Antibody Fv designs against tubulin-specific chaperone A

The target is tubulin-specific chaperone A from the spider Araneus ventricosus, possibly just one domain of it. The site is mostly helical, a stretch of hydrophobic side chains with acidic residues around it.

Target sequence: MTEDTGVLIKRKRAALRTVVIKYIQQLEKELKKNEPDDGEVEALLEHLSEKFESLNVVDRECENLYKPEEIDKELEVAEQ

Starting Fv: VH: EVQLVESGGGLVKPGGSLKLSCAASGFTLGFNITSWVRQTPEKRLEWVAMIIAGGDFKYYPDSVKGRFTISRDNAKNTLYLQMSSLRSEDTAMYYCARAPSPLKPTYWGQGTLVTVSA VL: DIQMTQSPASQSASLGESVTITCLASQTIKNRLAWYQQKPGKSPQLLIYAASNLADGVPSRFSGSGSGTKFSFKISSLQAEDFVSYYCQQQSYTSWTFGGGTKLEIK

The two are predicted to dock like this:
């Protein structure tokens, strides 16, 4: 396993985490409106499901590189 | 194939507690709209809990607010309903239901029976 | 709190006839409405979602229409297996509310 491969996997994980957080924030804003746009909510939920699945894959890849504490932190954030 | 399997129902005395489980397969619960719906002996369907947006939004009708808590375990892909201070009117078949979004098809489990009787 | 008023509570009809079931919402729900069939001893089975979309595997004799506050569900050319119960449901983001149900009985 190369250091360059490990760095790329960690960068992908960080980018996916950022995207998931952004979509959660957008979804929270939309759900607080008096009249949420159904199309927007549907698109956000679909994006979240897809990106969360991708993040789970990358988190397992990071676990194989070392004993990552980051997986526990990410699960705690997603649970909120 | 999407499946929802409820468990944990049974006979309980008034004032008691039960925890229902709904094991999901064929999809990840994480960001789906998921709900507990009950059907009374009179055949009325009543929503009793809902969770969306990764668990950030939980909703309850007034009839169960403060007594029922919905939760989700992403690692087990399982939805829960913690029921406390149970009353005879809580007797019902409890279903787990899931919708990817409000304009998409809703899927239902087969139900688990809860009977509250002295 | 969105109330759903479903009518009729029961309906008699003969094989081959058509029936219409109605749901009224106490406020606009746009097209956030589903229709279910329930056979005795079974969980509700989705027939129609988003007011008018036929769910996968559901026969074309079932249809739904309406938006806002008034919704209709129609069964054309009634078959023997159709004489069961039907429910409407509104699907807002903060609650789900069901109609009182309609029992369809063979004449």
């Amino acid at each position: 396993m190369t250091e360059d491969t490990g760095v790329l996997i960690k960068r992908k994980r960080a980018a996916l985490r950022t995207v998931v957080i952004k979509y959660i924030q957008q979804l929270e804003k939309e759900l607080k409106k008096n009249e949420p746009d159904d199309g927007e909510v549907e698109a956000l939920l679909e994006h979240l499901s897809e990106k969360f699945e991708s993040l789970n894959v990358v988190d397992r890849e990071c676990e194989n590189l070392y004993k990552p504490e980051e997986i526990d932190k990410e699960l705690e954030v997603a649970e909120q | 194939e999407v499946q929802l399997v409820e468990s944990g129902g049974g006979l309980v005395k008034p004032g008691g507690s039960l925890k229902l489980s709904c094991a999901a397969s064929g999809f990840t619960l994480g960001f789906n709209i998921t709900s507990w719906v009950r059907q009374t002996p009179e055949k009325r369907l009543e929503w009793v809990a809902m969770i969306i947006a990764g668990g950030d939004f939980k909703y309850y009708p007034d009839s169960v607010k403060g007594r029922f808590t919905i939760s989700r375990d992403n690692a087990k892909n399982t939805l829960y309903l913690q029921m406390s201070s149970l009353r005879s009117e809580d007797t019902a078949m409890y279903y787990c239901a899931r919708a990817p979004s409000p304009l998409k098809p809703t899927y239902w489990g087969q139900g688990t029976l809860v009977t509250v009787s002295a | 709190d969105i109330q759903m008023t479903q009518s009729p509570a029961s309906q008699s009809a003969s094989l081959g006839e058509s029936v219409t079931i109605t749901c009224l919402a106490s406020q606009t729900i746009k097209n956030r409405l589903a229709w279910y069939q329930q056979k005795p001893g079974k969980s509700p089975q989705l027939l129609i979602y988003a007011a008018s979309n036929l769910a996968d595997g559901v026969p074309s004799r079932f249809s739904g229409s309406g938006s806002g506050t008034k919704f209709s569900f129609k069964i054309s050319s009634l078959q023997a297996e159709d004489f069961v119960s039907y429910y409407c449901q509104q699907q807002s983001y903060t609650s789900w509310t069901f109609g009182g149900g309609t029992k369809l009985e063979i004449k």

Every structure and outcome here comes from comparing computed models, not from measurement. Residues are numbered sequentially along each chain, without an antibody numbering scheme.

In the starting model, heavy-chain F31, I33 and F57 cover target I24, L31, L45, L48 and F52, while light-chain R32 and Y93 meet the target around P36 and D38. Each design is built on the template, the best design so far, which at first is this Fv.

The first design makes heavy-chain F31H/G55D. F31, in CDR-H1, lies against target I24, L48 and F52, and G55, in CDR-H2, has no lasting contact. The modelled interaction is about the same, and the template stays. In a shifted pose, H31 hydrogen-bonds to target S49, D55 stays free, and heavy-chain F57 reaches target I24 and L27. These gains may offset the lost phenylalanine contacts.

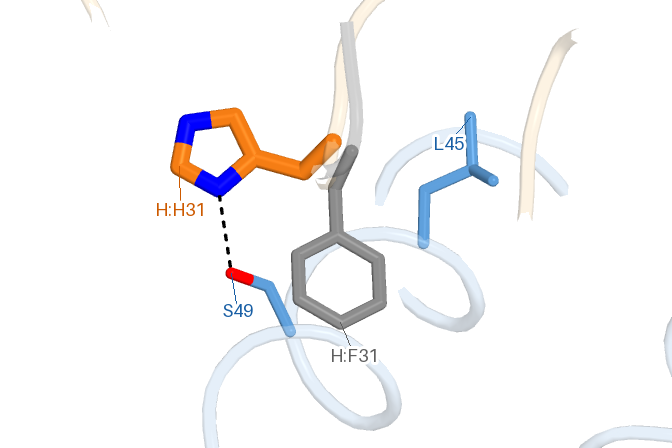
Heavy-chain F31H by target L45 and S49, with the old binder laid onto the new pose, the old side chain gray, the new one orange and target residues blue. Throughout, dashed lines are the polar contacts of just the one model drawn; the text follows the consensus of the predictions, so the two can differ.

Heavy-chain G55N is next paired with light-chain Y93W. The glycine is free, while the CDR-L3 tyrosine touches target L31, P36, D38 and V41 and hydrogen-bonds to D38. The modelled interaction gets stronger, and this becomes the template. The pose shifts, and W93 keeps the hydrogen bond, leaves target P36 and extends to E42 and L45. N55 only grazes target E79, so the larger ring is the likelier cause.

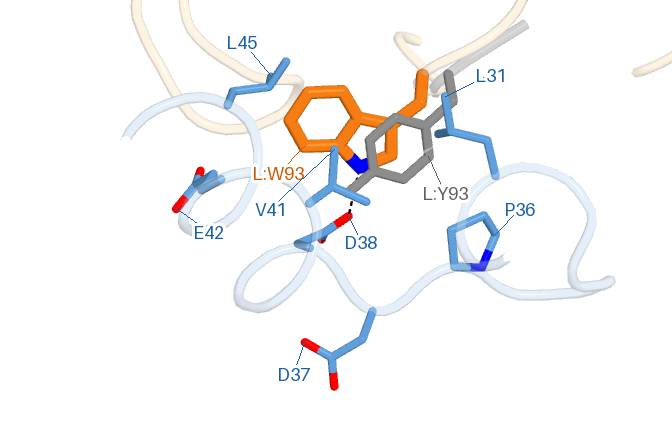
Light-chain Y93W among target L31, P36, D38, V41, E42 and L45.

Heavy-chain Y59I/P102H replaces a CDR-H2 tyrosine that brushes target L31 and a CDR-H3 proline that brushes target D38. This design comes out behind in the prediction. I59 makes no lasting contact, H102 hydrogen-bonds to target E42, and the Fv takes a different pose. The new bond apparently does not repay the rearrangement.

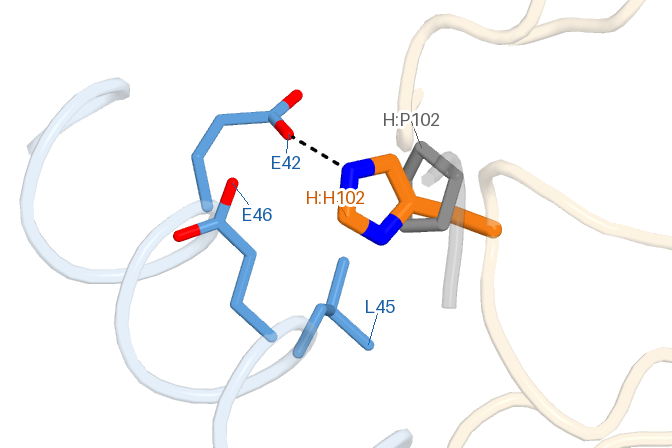
Heavy-chain P102H near target E42, L45 and E46, with the old binder laid onto the new pose.

Heavy-chain F57W/S101N alters a ring resting on target I24, L27, E28 and L31 and a CDR-H3 serine hydrogen-bonded to target E42. The modelled interaction gets much weaker. The Fv cannot be placed reliably, so there are no contacts to explain the loss or assign it to either change.

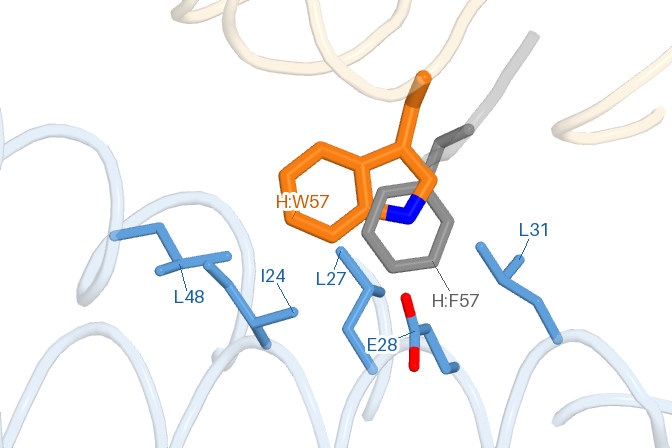
Heavy-chain F57W with target I24, L27, E28, L31 and L48.

In heavy-chain I52L/S101L/P102A, the old CDR-H2 isoleucine touches target L45, the serine bonds to target E42 and the proline skims target D38. The design falls behind in the prediction. Heavy-chain L52 only brushes target L27, L31 and L45, and L101 and A102 just reach E42. Leucine has no hydroxyl to offer that carboxylate, which plausibly accounts for part of the loss.

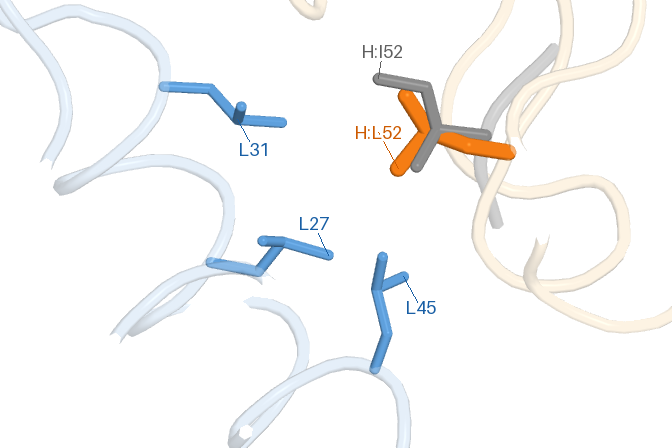
Heavy-chain I52L beside target L27, L31 and L45.

Heavy-chain I52L/D56F again replaces the isoleucine on target L45, now along with a CDR-H2 aspartate that has no stable partner. The design comes out ahead in the prediction, and both changes enter the template. L52 spans target L31 and L45, and F56 settles against target I24 and F52. Trading a negative charge near an acidic target for a ring that covers hydrophobic surface probably helps, though the two changes are not separated.

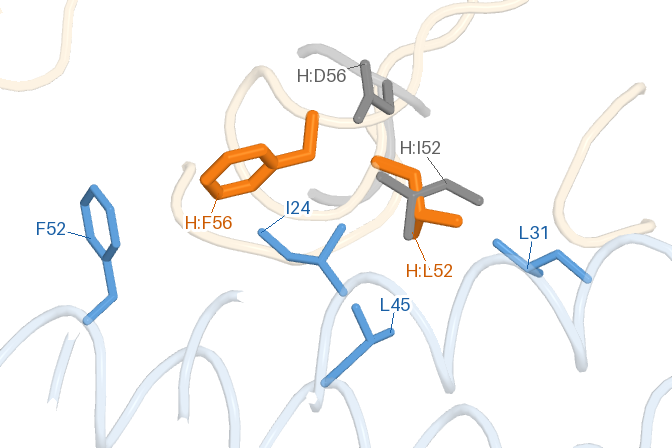
Heavy-chain I52L/D56F with target I24, L31, L45 and F52.

Heavy-chain F56V/F57W changes neighbouring rings, the first on target I24 and F52, the second on target I24, L27, E28 and L31. The modelled interaction weakens. W57 reaches the same residues as before, but V56 loses hold of the target, probably because valine is too short. A new salt bridge from heavy-chain K104 to target E42 does not appear to compensate.

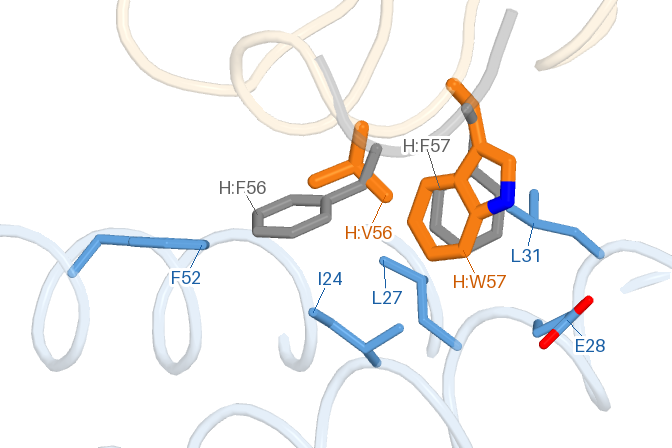
Heavy-chain F56V/F57W with target I24, L27, E28, L31 and F52.

Light-chain N31S/W93Y changes a CDR-L1 asparagine with no lasting contact and the tryptophan that covers target L31, D38, V41, E42 and L45. In the prediction it comes out behind. Y93 keeps the hydrogen bond to D38 and regains target P36, but gives up E42 and L45. Since S31 is also free, the result points to the value of tryptophan's reach.

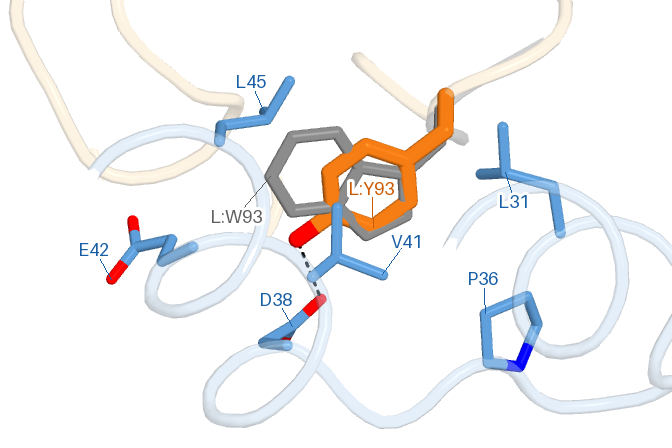
Light-chain W93Y among target L31, P36, D38, V41, E42 and L45.

Heavy-chain F31Y/F57W enlarges the ring on target L48, S49 and F52 and the ring on target I24, L27, E28 and L31. The modelled interaction becomes far weaker. Y31 loses target L48 and W57 loses target L31, although heavy-chain K104 again pairs with target E42. Bulkier, more polar rings may fit poorly against these leucines.

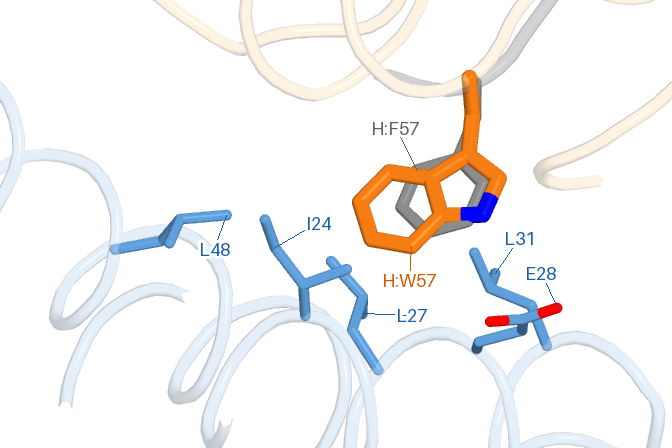
Heavy-chain F57W beside target I24, L27, E28, L31 and L48.

Light-chain T28Y/W93R replaces a CDR-L1 threonine that grazes target E35 and the tryptophan lying between target L31 and L45. This lands far behind in the prediction. Y28 rests on E35, and R93 forms a salt bridge with target D38, keeping L31 and V41 but losing E42 and L45. Heavy-chain L52, F57 and S101 also lose interactions, which suggests that the tryptophan helps seat both chains.

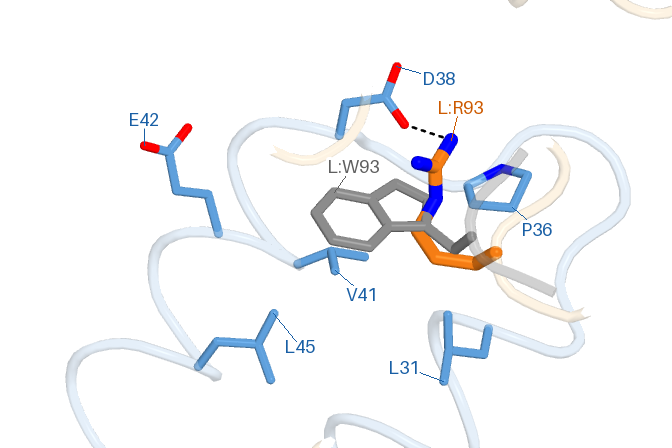
Light-chain W93R among target L31, P36, D38, V41, E42 and L45.

Another design joins heavy-chain F56K/K104H to light-chain W93R. F56 covers target I24 and F52, K104 has no regular partner, and W93 lies across target L31, D38, V41, E42 and L45. The modelled interaction gets much weaker. In a different pose, K56 only skims target I21, Q25, E79 and Q80, H104 is free, and R93 is left with a salt bridge to D38. Positive charge seems a poor substitute for aromatic surface, even on this acidic target.

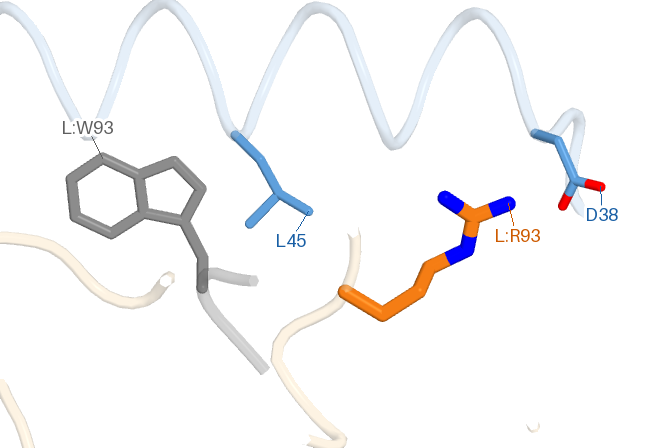
Light-chain W93R near target D38 and L45, with the old binder laid onto the new pose.

Heavy-chain F31L comes with light-chain W93F, replacing the ring on target L48, S49 and F52 and the indole hydrogen-bonded to target D38. The pair comes out behind in the prediction. The leucine keeps its predecessor's partners, whereas F93 loses the hydrogen bond and no longer reaches target E42 or L45. The light-chain change is therefore the likelier cost.

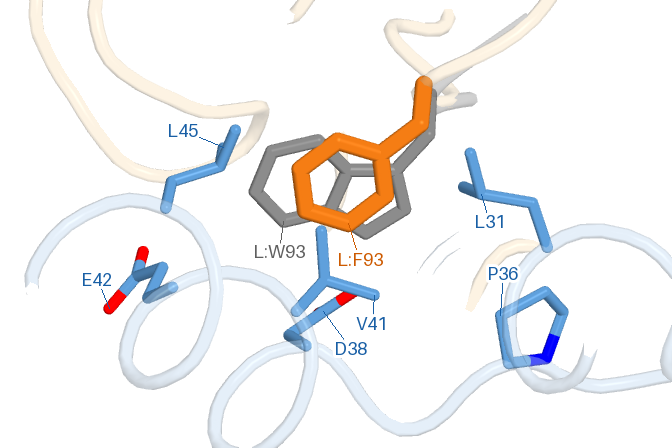
Light-chain W93F among target L31, P36, D38, V41, E42 and L45.

Heavy-chain L103V is combined with light-chain T28L/R32L. L103 touches target D38, T28 grazes target E35, and R32 makes a salt bridge to D38 and a hydrogen bond to the backbone of target P36. The modelled interaction is far weaker. The Fv sits differently, with L28 on D38 and V103 and L32 just reaching target E53 and L45, respectively. Losing the arginine probably removes a polar anchor that sets the pose.

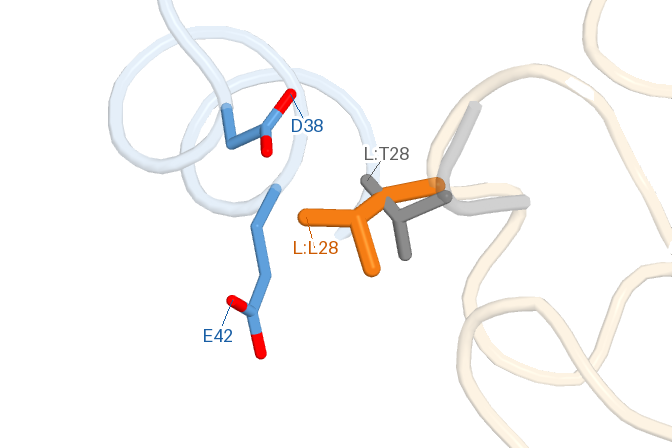
Light-chain T28L near target D38 and E42, with the old binder laid onto the new pose.

Heavy-chain G54N/P100A/P102V changes a CDR-H2 glycine and two CDR-H3 prolines, of which only P102 meets the target, lightly, at D38. The modelled interaction strengthens, and all three changes pass into the template. V102 sits more fully against D38, N54 brushes target F52, and A100 stays free. The closer valine contact may be responsible, or removing the prolines may let the loop settle.

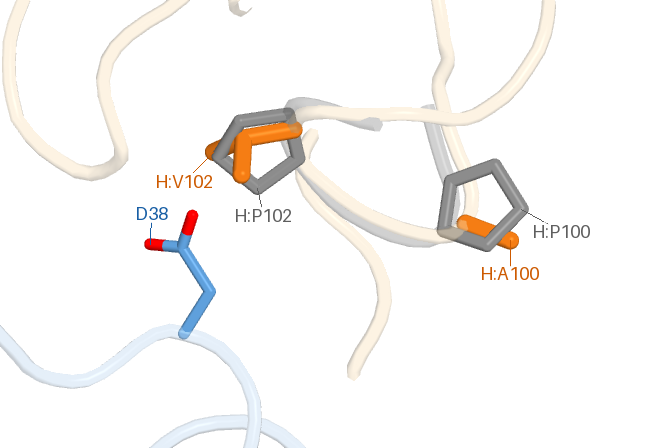
Heavy-chain P100A/P102V with target D38.

Heavy-chain F56N and light-chain R32K replace the ring on target I24 and F52 and the arginine holding target P36 and D38. The design comes out behind in the prediction. The pose shifts, N56 finds no partner, and heavy-chain V102 slips off D38. K32 keeps the salt bridge but not the backbone hydrogen bond. Both the lost ring and lysine's more limited hydrogen bonding could contribute.

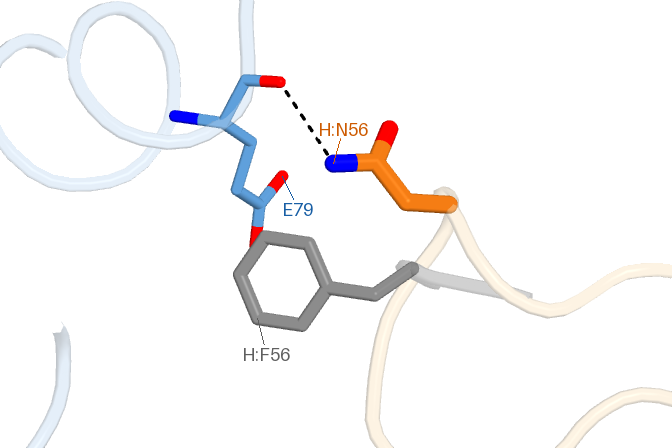
Heavy-chain F56N near target E79, with the old binder laid onto the new pose.

Heavy-chain N32G/T34M alters two CDR-H1 residues that have no lasting contact with the target. The modelled interaction is essentially unchanged, and the template is kept. Neither new residue engages the target, which probably explains the tolerance.

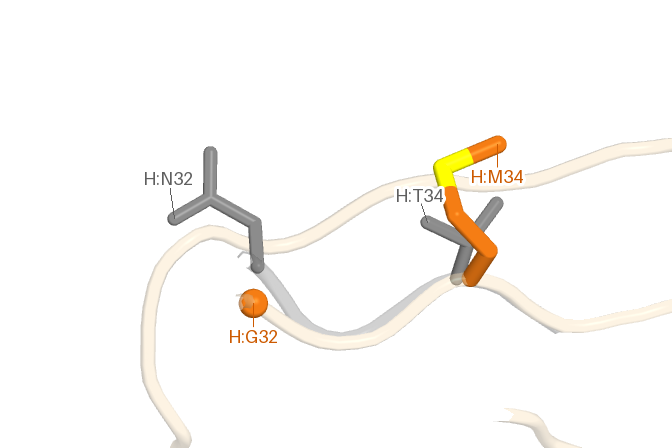
Heavy-chain N32G/T34M, with no target residue close enough to draw.

Heavy-chain F56I/K58T is tried with light-chain W93Y. F56 lies on target I24 and F52, K58 is free, and W93 covers target L31, D38, V41, E42 and L45. The prediction puts this design far behind. I56 keeps only I24, T58 stays free, and Y93 loses E42 and L45. Heavy-chain L52 also leaves target L31, and heavy-chain V102 leaves D38. Shrinking both aromatics seems to loosen the wider interface.

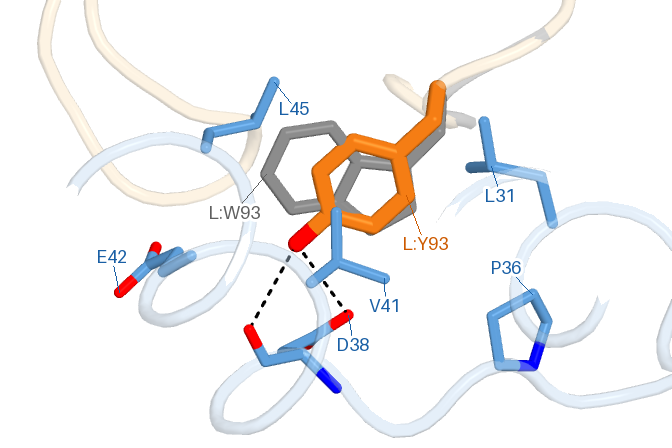
Light-chain W93Y with target L31, P36, D38, V41, E42 and L45.

The best design overall carries heavy-chain I52L/G54N/G55N/D56F/P100A/P102V and light-chain Y93W. It comes out far ahead of the starting Fv in the prediction, and its interface is modelled with moderate confidence.

Final Fv: VH: EVQLVESGGGLVKPGGSLKLSCAASGFTLGFNITSWVRQTPEKRLEWVAMILANNFFKYYPDSVKGRFTISRDNAKNTLYLQMSSLRSEDTAMYYCARAASVLKPTYWGQGTLVTVSA VL: DIQMTQSPASQSASLGESVTITCLASQTIKNRLAWYQQKPGKSPQLLIYAASNLADGVPSRFSGSGSGTKFSFKISSLQAEDFVSYYCQQQSWTSWTFGGGTKLEIK

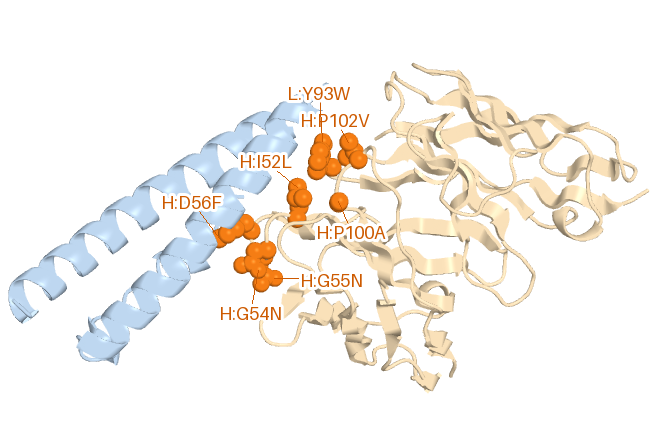
The whole final complex, with the target pale blue, the binder pale orange and side chains that differ from the start as orange spheres.

The predictions favor broad hydrophobic cover of the target's helices. Light-chain 93 does best as tryptophan, which hydrogen-bonds to target D38 while reaching L31, V41, E42 and L45. Phenylalanine is favored at heavy-chain 31 for target L48, S49 and F52, at heavy-chain 56 for target I24 and F52, and at heavy-chain 57 for target L27, E28 and L31. Heavy-chain L52 fills in against target L31 and L45. At the acidic edge, the models favor well-placed hydrogen-bond donors, light-chain R32 for target P36 and D38 and heavy-chain S101 for target E42, with a compact heavy-chain V102 beside D38.

Because every design carries several changes, these preferences are inferences. With that limit, the predictions argue against smaller or charged residues at heavy-chain 56 and light-chain 93, against tryptophan at heavy-chain 57, and against giving up the hydrogen bonds of light-chain R32 or heavy-chain S101. They do not favor a new salt bridge gained at the cost of hydrophobic contact.